The target was a PH domain-like protein from Neocallimastigaceae: MDTAQKHAINLSVLKRYDNSITTIIESSSHVVVYSFEPSLQTWKKKGIEGTMFIFRRTKEPTTGFLVMNRLTPDNLIVYITSNMEIEISGDFVIYKTADDDVNGLWIYEAKDRERVGALLQEYALKI

The starting nanobody, numbered sequentially along its chain, was: EVQLVESGGGLVRAGGSLRLSCAASLRSSSISILAMGWFRQDPGKEREFVAAIFMKLGATSYPDSVKGRFTISKDNARNAVYLQMNNLKPEDTAVYYCAVLTNVVDFNSGWAYWGQGTQVTVSS

Predicted starting complex, target first:
């Protein structure tokens, strides 16, 4: 299966979760979602790991990301707002949730880490 | 490596207030601070989490025992945090430690650097 065919299939799958998605901007094949527990002094897995897609859609916010969970049907979808704080730290892209929790996206592929983090920060700075 | 300097401890009557300060000095440009926090410990007991703040993200966390009474704040220019402690109770008596969470390198990264502590004593 060539790259264009994979892209079209992935886009059709994403549209099932949000029909307003028009474009896959980037992907990373293995991302694990963590949350930080300050009282336990540790990062805990949220039970979400799989392929991450950065996407564009027609509705505001116009960008977001989705982690297509391999473990359960419960995916992570996050829409990127202009006030969203995002930090790149080691192998993690770290962001604050709407509930003031802190999540980390652990990115297995080293070649993806800086690229994915920089794109998310770029979109979060859009006014 | 990170050096932490705490200050602001002391003796106060119940119902009073204190403000703790902690400044971090970075000896290496390869270390970045993700979060700073406060812990406290009575002699013979385990260390208890008190407050944390992520320095860039701004997220804060408190246990129920201090929520509404204690406030953590930051000064990124000085790599410093402050703990405003209001309506102090005798059970808040402890040595208070500043701690730093640095960049994440693996699955089990935690609070890596600790201060020497500052005594807070609340009298009835």
């Amino acid at each position: 299966m060539d790259t264009a065919q994979k892209h079209a299939i992935n886009l059709s799958v994403l549209k099932r979760y949000d029909n307003s998605i028009t474009t896959i901007i980037e992907s990373s094949s293995h991302v694990v979602v963590y949350s930080f527990e300050p009282s336990l002094q540790t990062w805990k897995k949220k039970g979400i790991e799989g392929t991450m897609f950065i996407f564009r859609r027609t509705k505001e916010p116009t960008t977001g990301f989705l982690v297509m969970n391999r473990l359960t049907p419960d995916n992570l979808i996050v829409y990127i707002t202009s006030n969203m704080e995002i930090e790149i730290s080691g192998d993690f892209v770290i962001y604050k949730t709407a509930d003031d929790d802190v999540n980390g996206l652990w990115i297995y592929e080293a070649k993806d880490r800086e690229r994915v983090g920089a794109l998310l920060q770029e979109y979060a700075l859009k006014i | 490596e990170v050096q932490l300097v705490e200050s602001g401890g002391g003796l106060v009557r119940a119902g009073g207030s204190l403000r703790l300060s902690c400044a971090a000095s970075l000896r290496s440009s390869s270390i970045s601070i993700l979060a700073m926090g406060w812990f406290r410990q009575d002699p013979g007991k385990e260390r208890e989490f008190v407050a944390a703040i992520f320095m860039k993200l701004g997220a804060t966390s408190y246990p129920d025992s201090v929520k509404g009474r204690f406030t953590i704040s930051k000064d990124n220019a000085r790599n410093a945090v402050y703990l405003q402690m209001n309506n102090l109770k005798p059970e808040d008596t402890a040595v208070y430690y500043c701690a730093v969470l640095t960049n994440v390198v693996d699955f089990n990264s935690g609070w890596a650097y600790w201060g020497q502590g500052t005594q807070v004593t609340v009298s009835s």

All structures and binding effects here were computed estimates, which only experiments could confirm.

The first mutant combined three swaps in the binder: Leu34Lys, Ala59Arg and Asn103Asp. Leu34 had rested on the target's Ile94, Ala59 had met its Lys96, and Asn103 had grazed its Ser89. Predicted affinity was far lower than for the starting design, our baseline. No reliable binding pose emerged. Charges beside a hydrophobic isoleucine or a positive lysine could have been costly, though no single swap could be blamed.

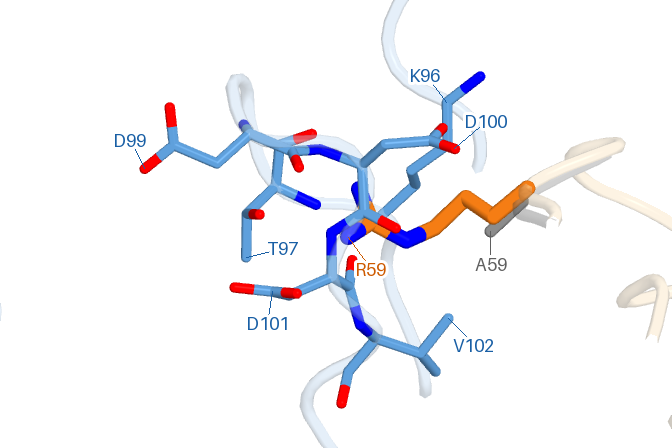
Ala59Arg, laid onto the earlier pose near target Lys96, Asp100 and Val102, with the old side chain gray, the new one orange and target residues blue. Each close-up shows one of several predicted models, with close polar atoms joined by dashes; the description keeps to bonds found in a majority of the models.

Val105Gly removed a CDR3 side chain that only brushed the target's Asp91. By the score, the mutant was about level with the baseline, which stayed. Glycine lay lightly against target Asp91 and Phe92, suggesting that the valine had contributed little.

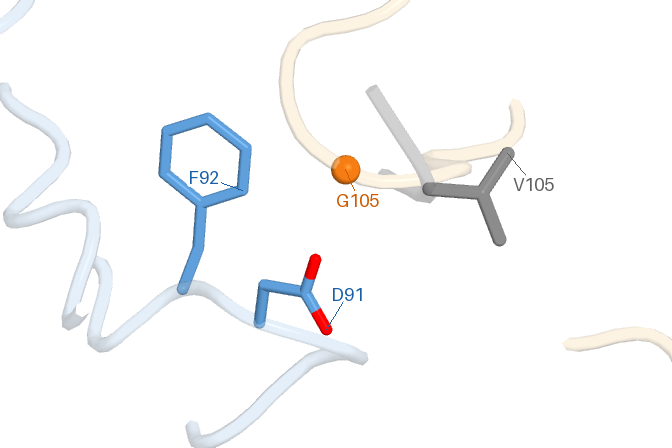
Val105Gly beside target Asp91 and Phe92.

Gly58Ser added a hydroxyl in CDR2, where glycine had made no lasting contact. Predicted affinity rose, and this became the baseline. Serine hydrogen-bonded to the target's Glu85 through both backbone and side chain, while binder Ser61 and Asn103 gained bonds to target Gln41 and Ser89. A small donor facing a carboxylate probably helped anchor the loop.

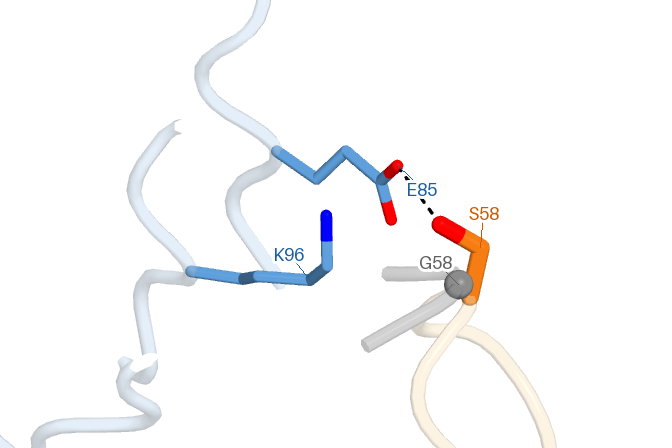
Gly58Ser with target Glu85 and Lys96.

Leu57Phe and Ser58Glu changed two neighbors, one packed against the target's Glu85 and the other bonded to it. This mutant was far inferior by the score and was dropped. The phenylalanine spread across target Glu85, Glu87, Ile94 and Lys96, but the new glutamate made no hydrogen bonds. Lost bonds and repulsion from Glu85 may have outweighed the extra packing.

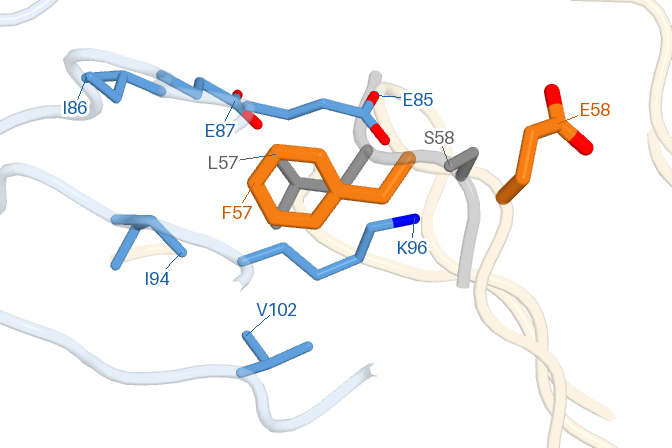
Leu57Phe and Ser58Glu among target Glu85, Glu87, Ile94 and Lys96.

Met55Trp enlarged a CDR2 residue with no persistent target contact. Predicted affinity came out lower, so methionine stayed. Tryptophan found no partner either, and binder Ser61 lost its bond to target Gln41. Any effect was presumably indirect, since local contacts did not explain it.

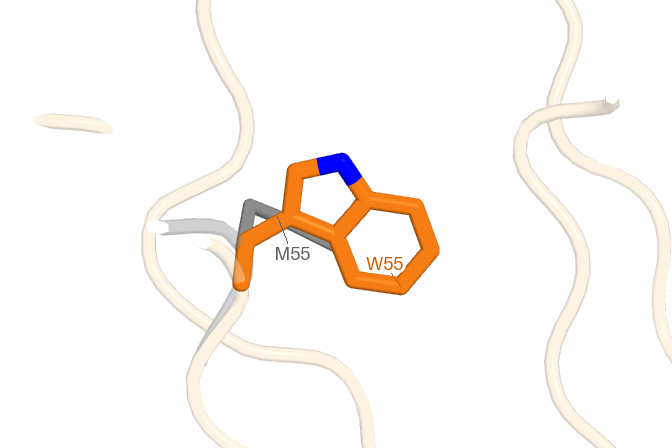
Met55Trp, with no target residue close enough to draw.

Ser58Asn exchanged the hydroxyl bonded to the target's Glu85 for an amide. The score placed this mutant far below the baseline. Asparagine made backbone bonds to target Glu85 and Lys96, but its side chain merely packed on Glu85, and bonds elsewhere to Gln41 and Ser89 disappeared. Serine was retained, its short hydroxyl apparently fitting where a longer polar group did not.

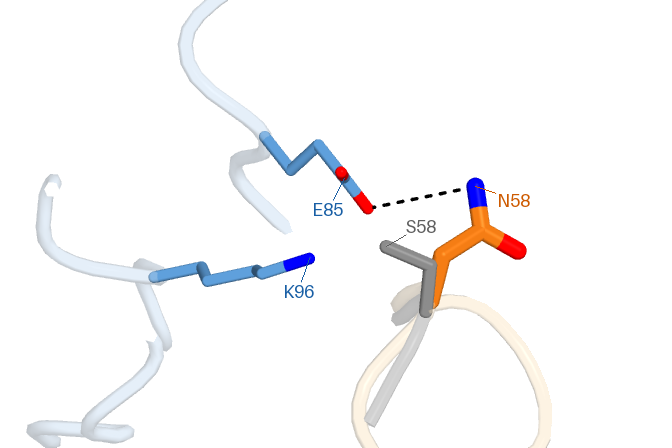
Ser58Asn next to target Glu85 and Lys96.

Phe54Met, Lys56Phe and Leu57Phe rebuilt part of CDR2. Phe54 had contacted the target's Phe36 and Val102, Lys56 its Glu87, and Leu57 its Glu85. Predicted affinity fell sharply, and all three were discarded. With no dependable pose, I could only suspect the loss of aromatic packing, the removal of a positive charge near Glu87, or crowding.

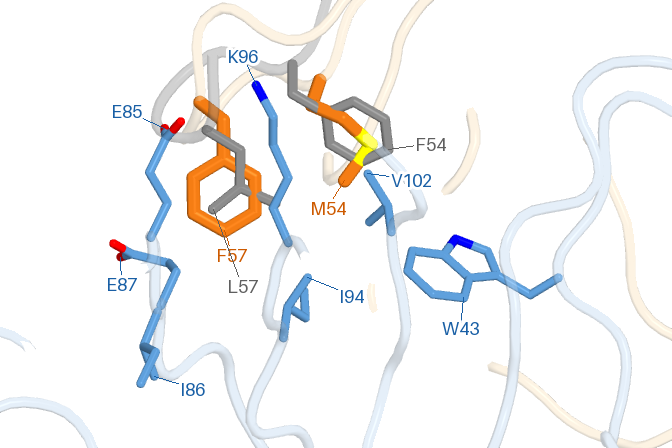
Leu57Phe and Phe54Met near target Trp43, Glu85, Ile94 and Val102.

Trp111Lys replaced a CDR3 ring that lay on the target's Gln41 and bonded to its backbone. Predicted affinity was essentially unchanged, and so the baseline stood. Lysine made no steady contact, while the binder's framework residues Phe39 and Phe49 picked up packing around target Pro38, Ser39 and Gln41. The tryptophan seemed dispensable, perhaps because others could compensate.

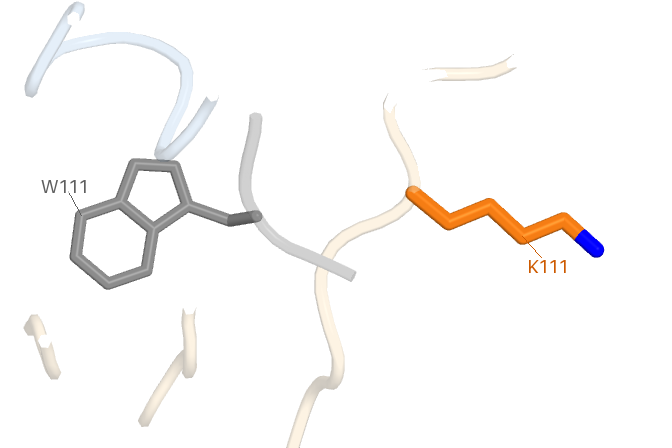
Trp111Lys, with the old binder laid onto the new pose and no target residue near enough to draw.

Ala59Ser, Ser61Asn and Val105Gly came together. Ala59 had touched the target's Lys96, Ser61 had bonded to its Gln41, and Val105 now had no regular partner. The mutant was superior by the score and became the baseline. All three new residues made only glancing contacts, but binder Ser58 added backbone and side-chain bonds to target Lys96. Better seating of CDR2 was a plausible cause, though no one swap could take the credit.

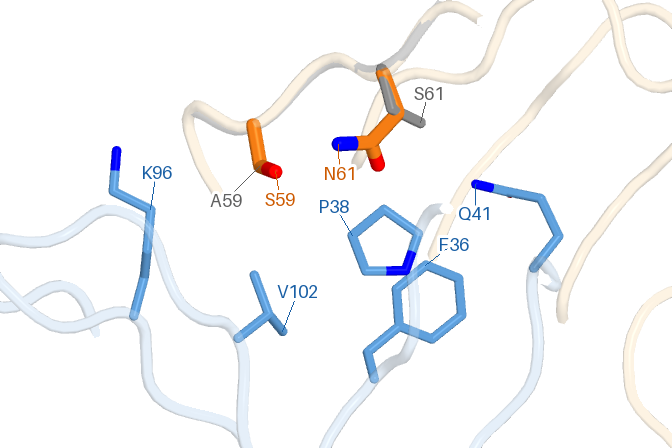
Ser61Asn and Ala59Ser near target Phe36, Pro38, Gln41, Lys96 and Val102.

Next came Leu57Pro, Phe107Ile and Trp111Glu. Leu57 had packed against target Glu85 and Val102; Phe107 against Tyr34, Trp43, Phe92 and Ile94; and Trp111 against Gln41. Predicted affinity was much lower, and the mutant was set aside. It had no trustworthy pose. Proline might have distorted CDR2, and isoleucine might have covered the aromatic patch poorly.

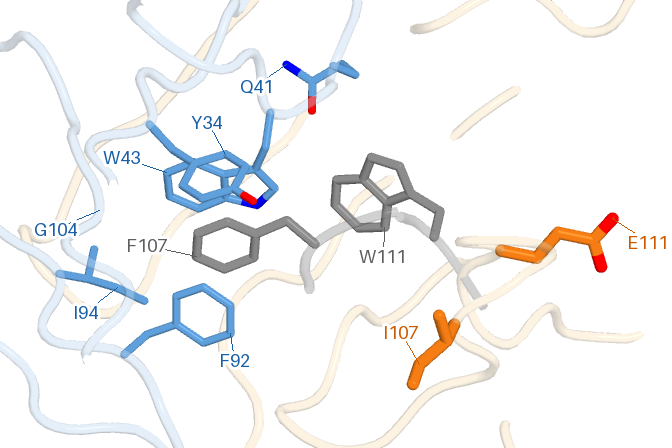
Phe107Ile and Trp111Glu, laid onto the earlier pose near target Tyr34, Gln41, Trp43, Phe92 and Ile94.

In CDR1, Ser32Thr altered a residue skimming the target's Ser89, and Ala35Gln lengthened one with no stable contact. The score hardly moved, and neither swap was kept. Glutamine reached target Phe36 and hydrogen-bonded to Trp43, but binder Leu101 lost its own contact with Phe36. The gain and loss may have cancelled.

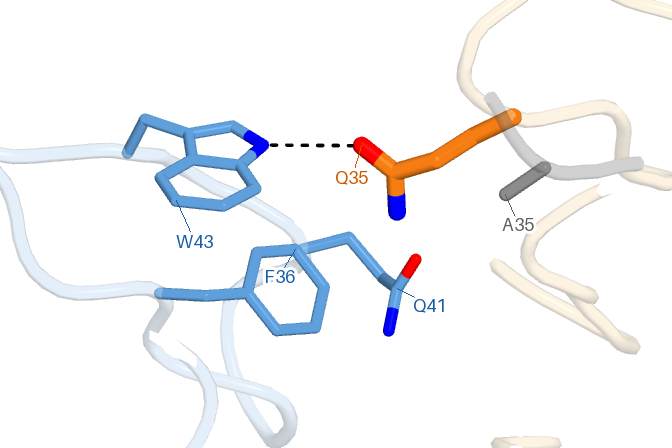
Ala35Gln with target Phe36, Gln41 and Trp43.

Asn61Ser and Trp111Tyr both concerned the target's Gln41, which Asn61 had brushed along with Phe36 and Pro38, and whose backbone Trp111 had bonded. Predicted affinity was higher, and both swaps were carried forward. The restored serine touched only lightly, whereas tyrosine packed on Gln41 and hydrogen-bonded to it. Smaller side chains may have fitted this spot more easily, but their contributions were not separated.

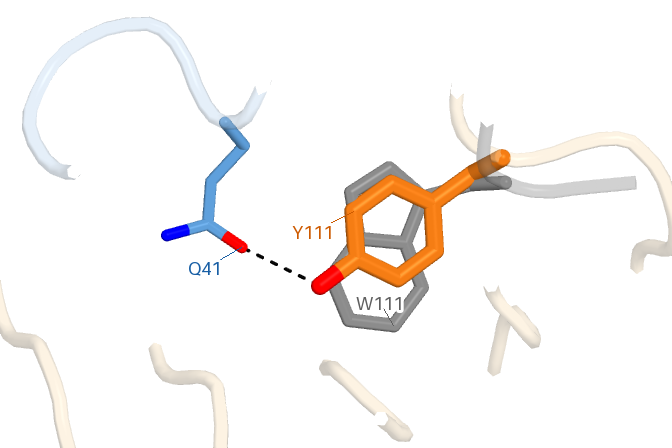
Trp111Tyr against target Gln41.

Ser32Arg, Phe107Leu and Tyr111His followed. Ser32 had grazed the target's Ser89, Phe107 had covered its Tyr34, Trp43, Phe92 and Ile94, and Tyr111 had bonded to its Gln41. By the score this was far inferior, leaving the baseline in place. Arginine found no partner, leucine kept only Tyr34 and Phe92, and histidine packed without the bond. Thinner hydrophobic coverage was one possible cause.

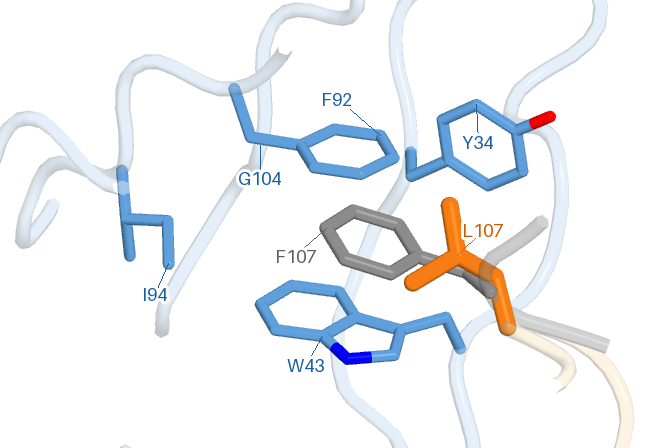
Phe107Leu among target Tyr34, Trp43, Phe92 and Ile94.

Ala35Gln returned with Asn103Gly and Tyr111Asn. Ala35 had lacked a steady partner, while Asn103 and Tyr111 had bonded to target Ser89 and Gln41 respectively. Predicted affinity went up, making this the baseline. Both bonds vanished, and the pose shifted. On the binder, Gln35 settled against target Phe36, Ser61 bonded to Gln41, and Val104 gained Trp43 and Phe92, while Phe107 left Tyr34 and Trp43. Since Gln35 had previously come in a neutral pair, the benefit probably depended on the repositioning as a whole.

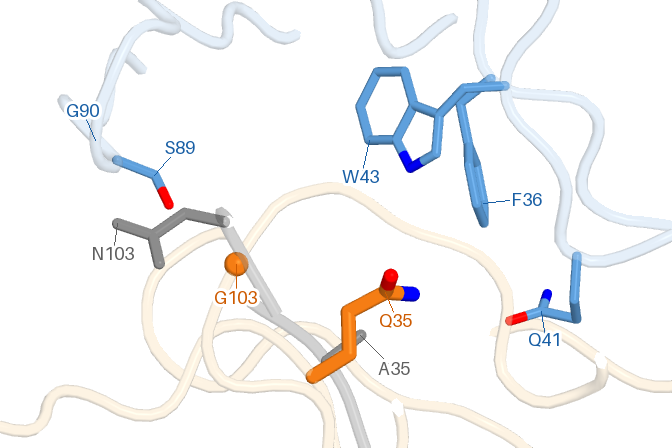
Asn103Gly and Ala35Gln near target Phe36, Gln41, Trp43 and Ser89.

Leu34Asn, Gln35Ile and Ser61His changed residues contacting the target's Ile94, Phe36 and Gln41, respectively. The mutant proved greatly inferior by the score and went no further. The first two positions kept their partners, but histidine packed on target Pro38 instead of bonding to Gln41, and binder Val104 lost Trp43 and Ile94. Those losses, plus a polar amide against isoleucine, could have explained the drop.

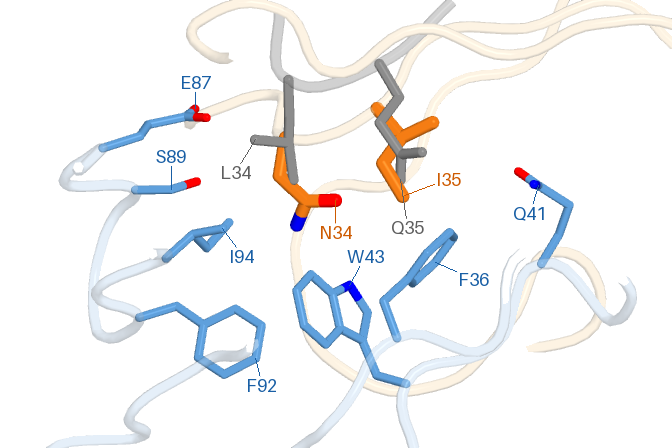
Leu34Asn and Gln35Ile near target Phe36, Trp43, Phe92 and Ile94.

Ser61Glu, Gly105Asp and Asp106Ile rearranged the binder's negative charges. Ser61 had bonded to target Gln41, Gly105 had lightly met Gln41 and Trp43, and Asp106 had rested on Thr42. Predicted affinity was far lower, so the baseline held. No credible pose was found; the larger, charged residues at 61 and 105 may have been hard to accommodate.

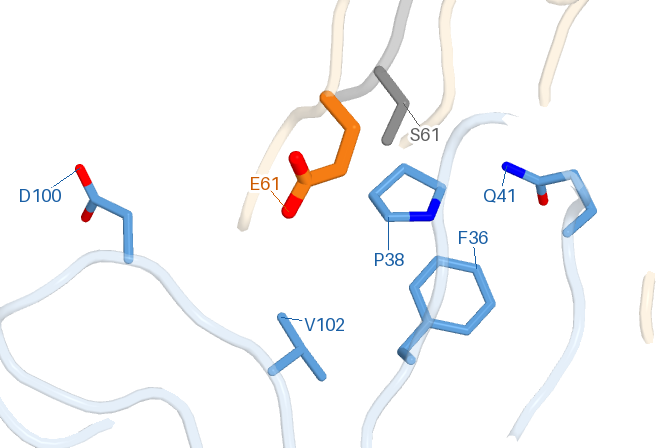
Ser61Glu near target Phe36, Pro38, Gln41 and Asp100.

Phe54Asp and Ser61Thr replaced a ring lying on target Phe36, Trp43 and Val102, and the serine bonded to Gln41. A steep fall in predicted affinity followed, and the pair was rejected. The pose was too uncertain to read. A carboxylate against that hydrophobic patch was the likelier culprit, although threonine was never tested alone.

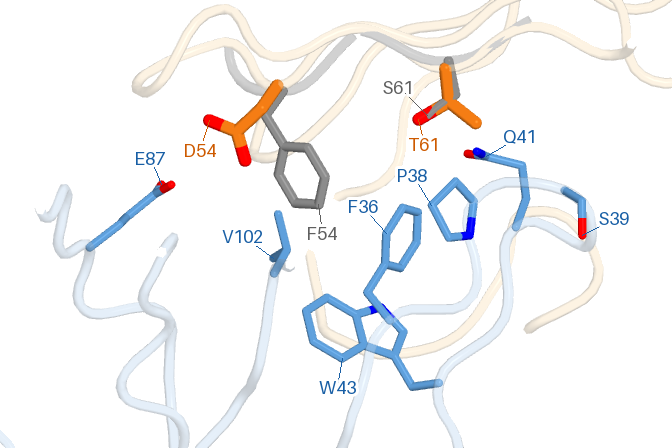
Phe54Asp and Ser61Thr, laid onto the earlier pose near target Phe36, Gln41, Trp43 and Val102.

The best design therefore carried Ala35Gln, Gly58Ser, Ala59Ser, Asn103Gly, Val105Gly and Trp111Asn. It had a confidently modelled interface and far higher predicted affinity than the start: EVQLVESGGGLVRAGGSLRLSCAASLRSSSISILQMGWFRQDPGKEREFVAAIFMKLSSTSYPDSVKGRFTISKDNARNAVYLQMNNLKPEDTAVYYCAVLTGVGDFNSGNAYWGQGTQVTVSS

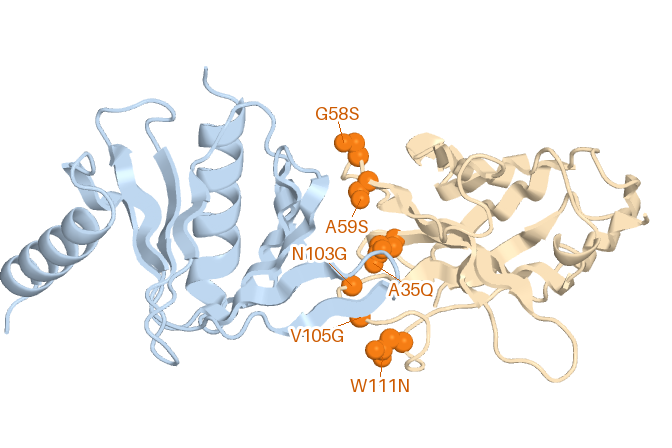
The final complex, with the target pale blue, the binder pale orange and side chains that differ from the start as orange spheres.

So what did this target want? The predictions favored hydrophobic cover on its exposed strands: binder Phe54 over target Phe36, Trp43 and Val102, binder Val104 over Trp43, Phe92 and Ile94, and binder Leu34 on Ile94. The clearest single preference was for serine at binder position 58, bonding to target Glu85 and Lys96. Alongside it, binder Lys56 and Leu57 lay against target Glu87, while binder Ser61 and Phe49 held target Gln41. Small residues suited binder positions 59, 103 and 105, and position 111 needed no aromatic ring.

The predictions argued against a longer side chain at binder position 58 and tryptophan at 55. More tentatively, because the swaps came in groups, they disfavored replacing binder Leu57 or Phe107, putting bulk or charge at 61, and placing polar or charged groups at 34 and 54, where the binder met the target's hydrophobic surface.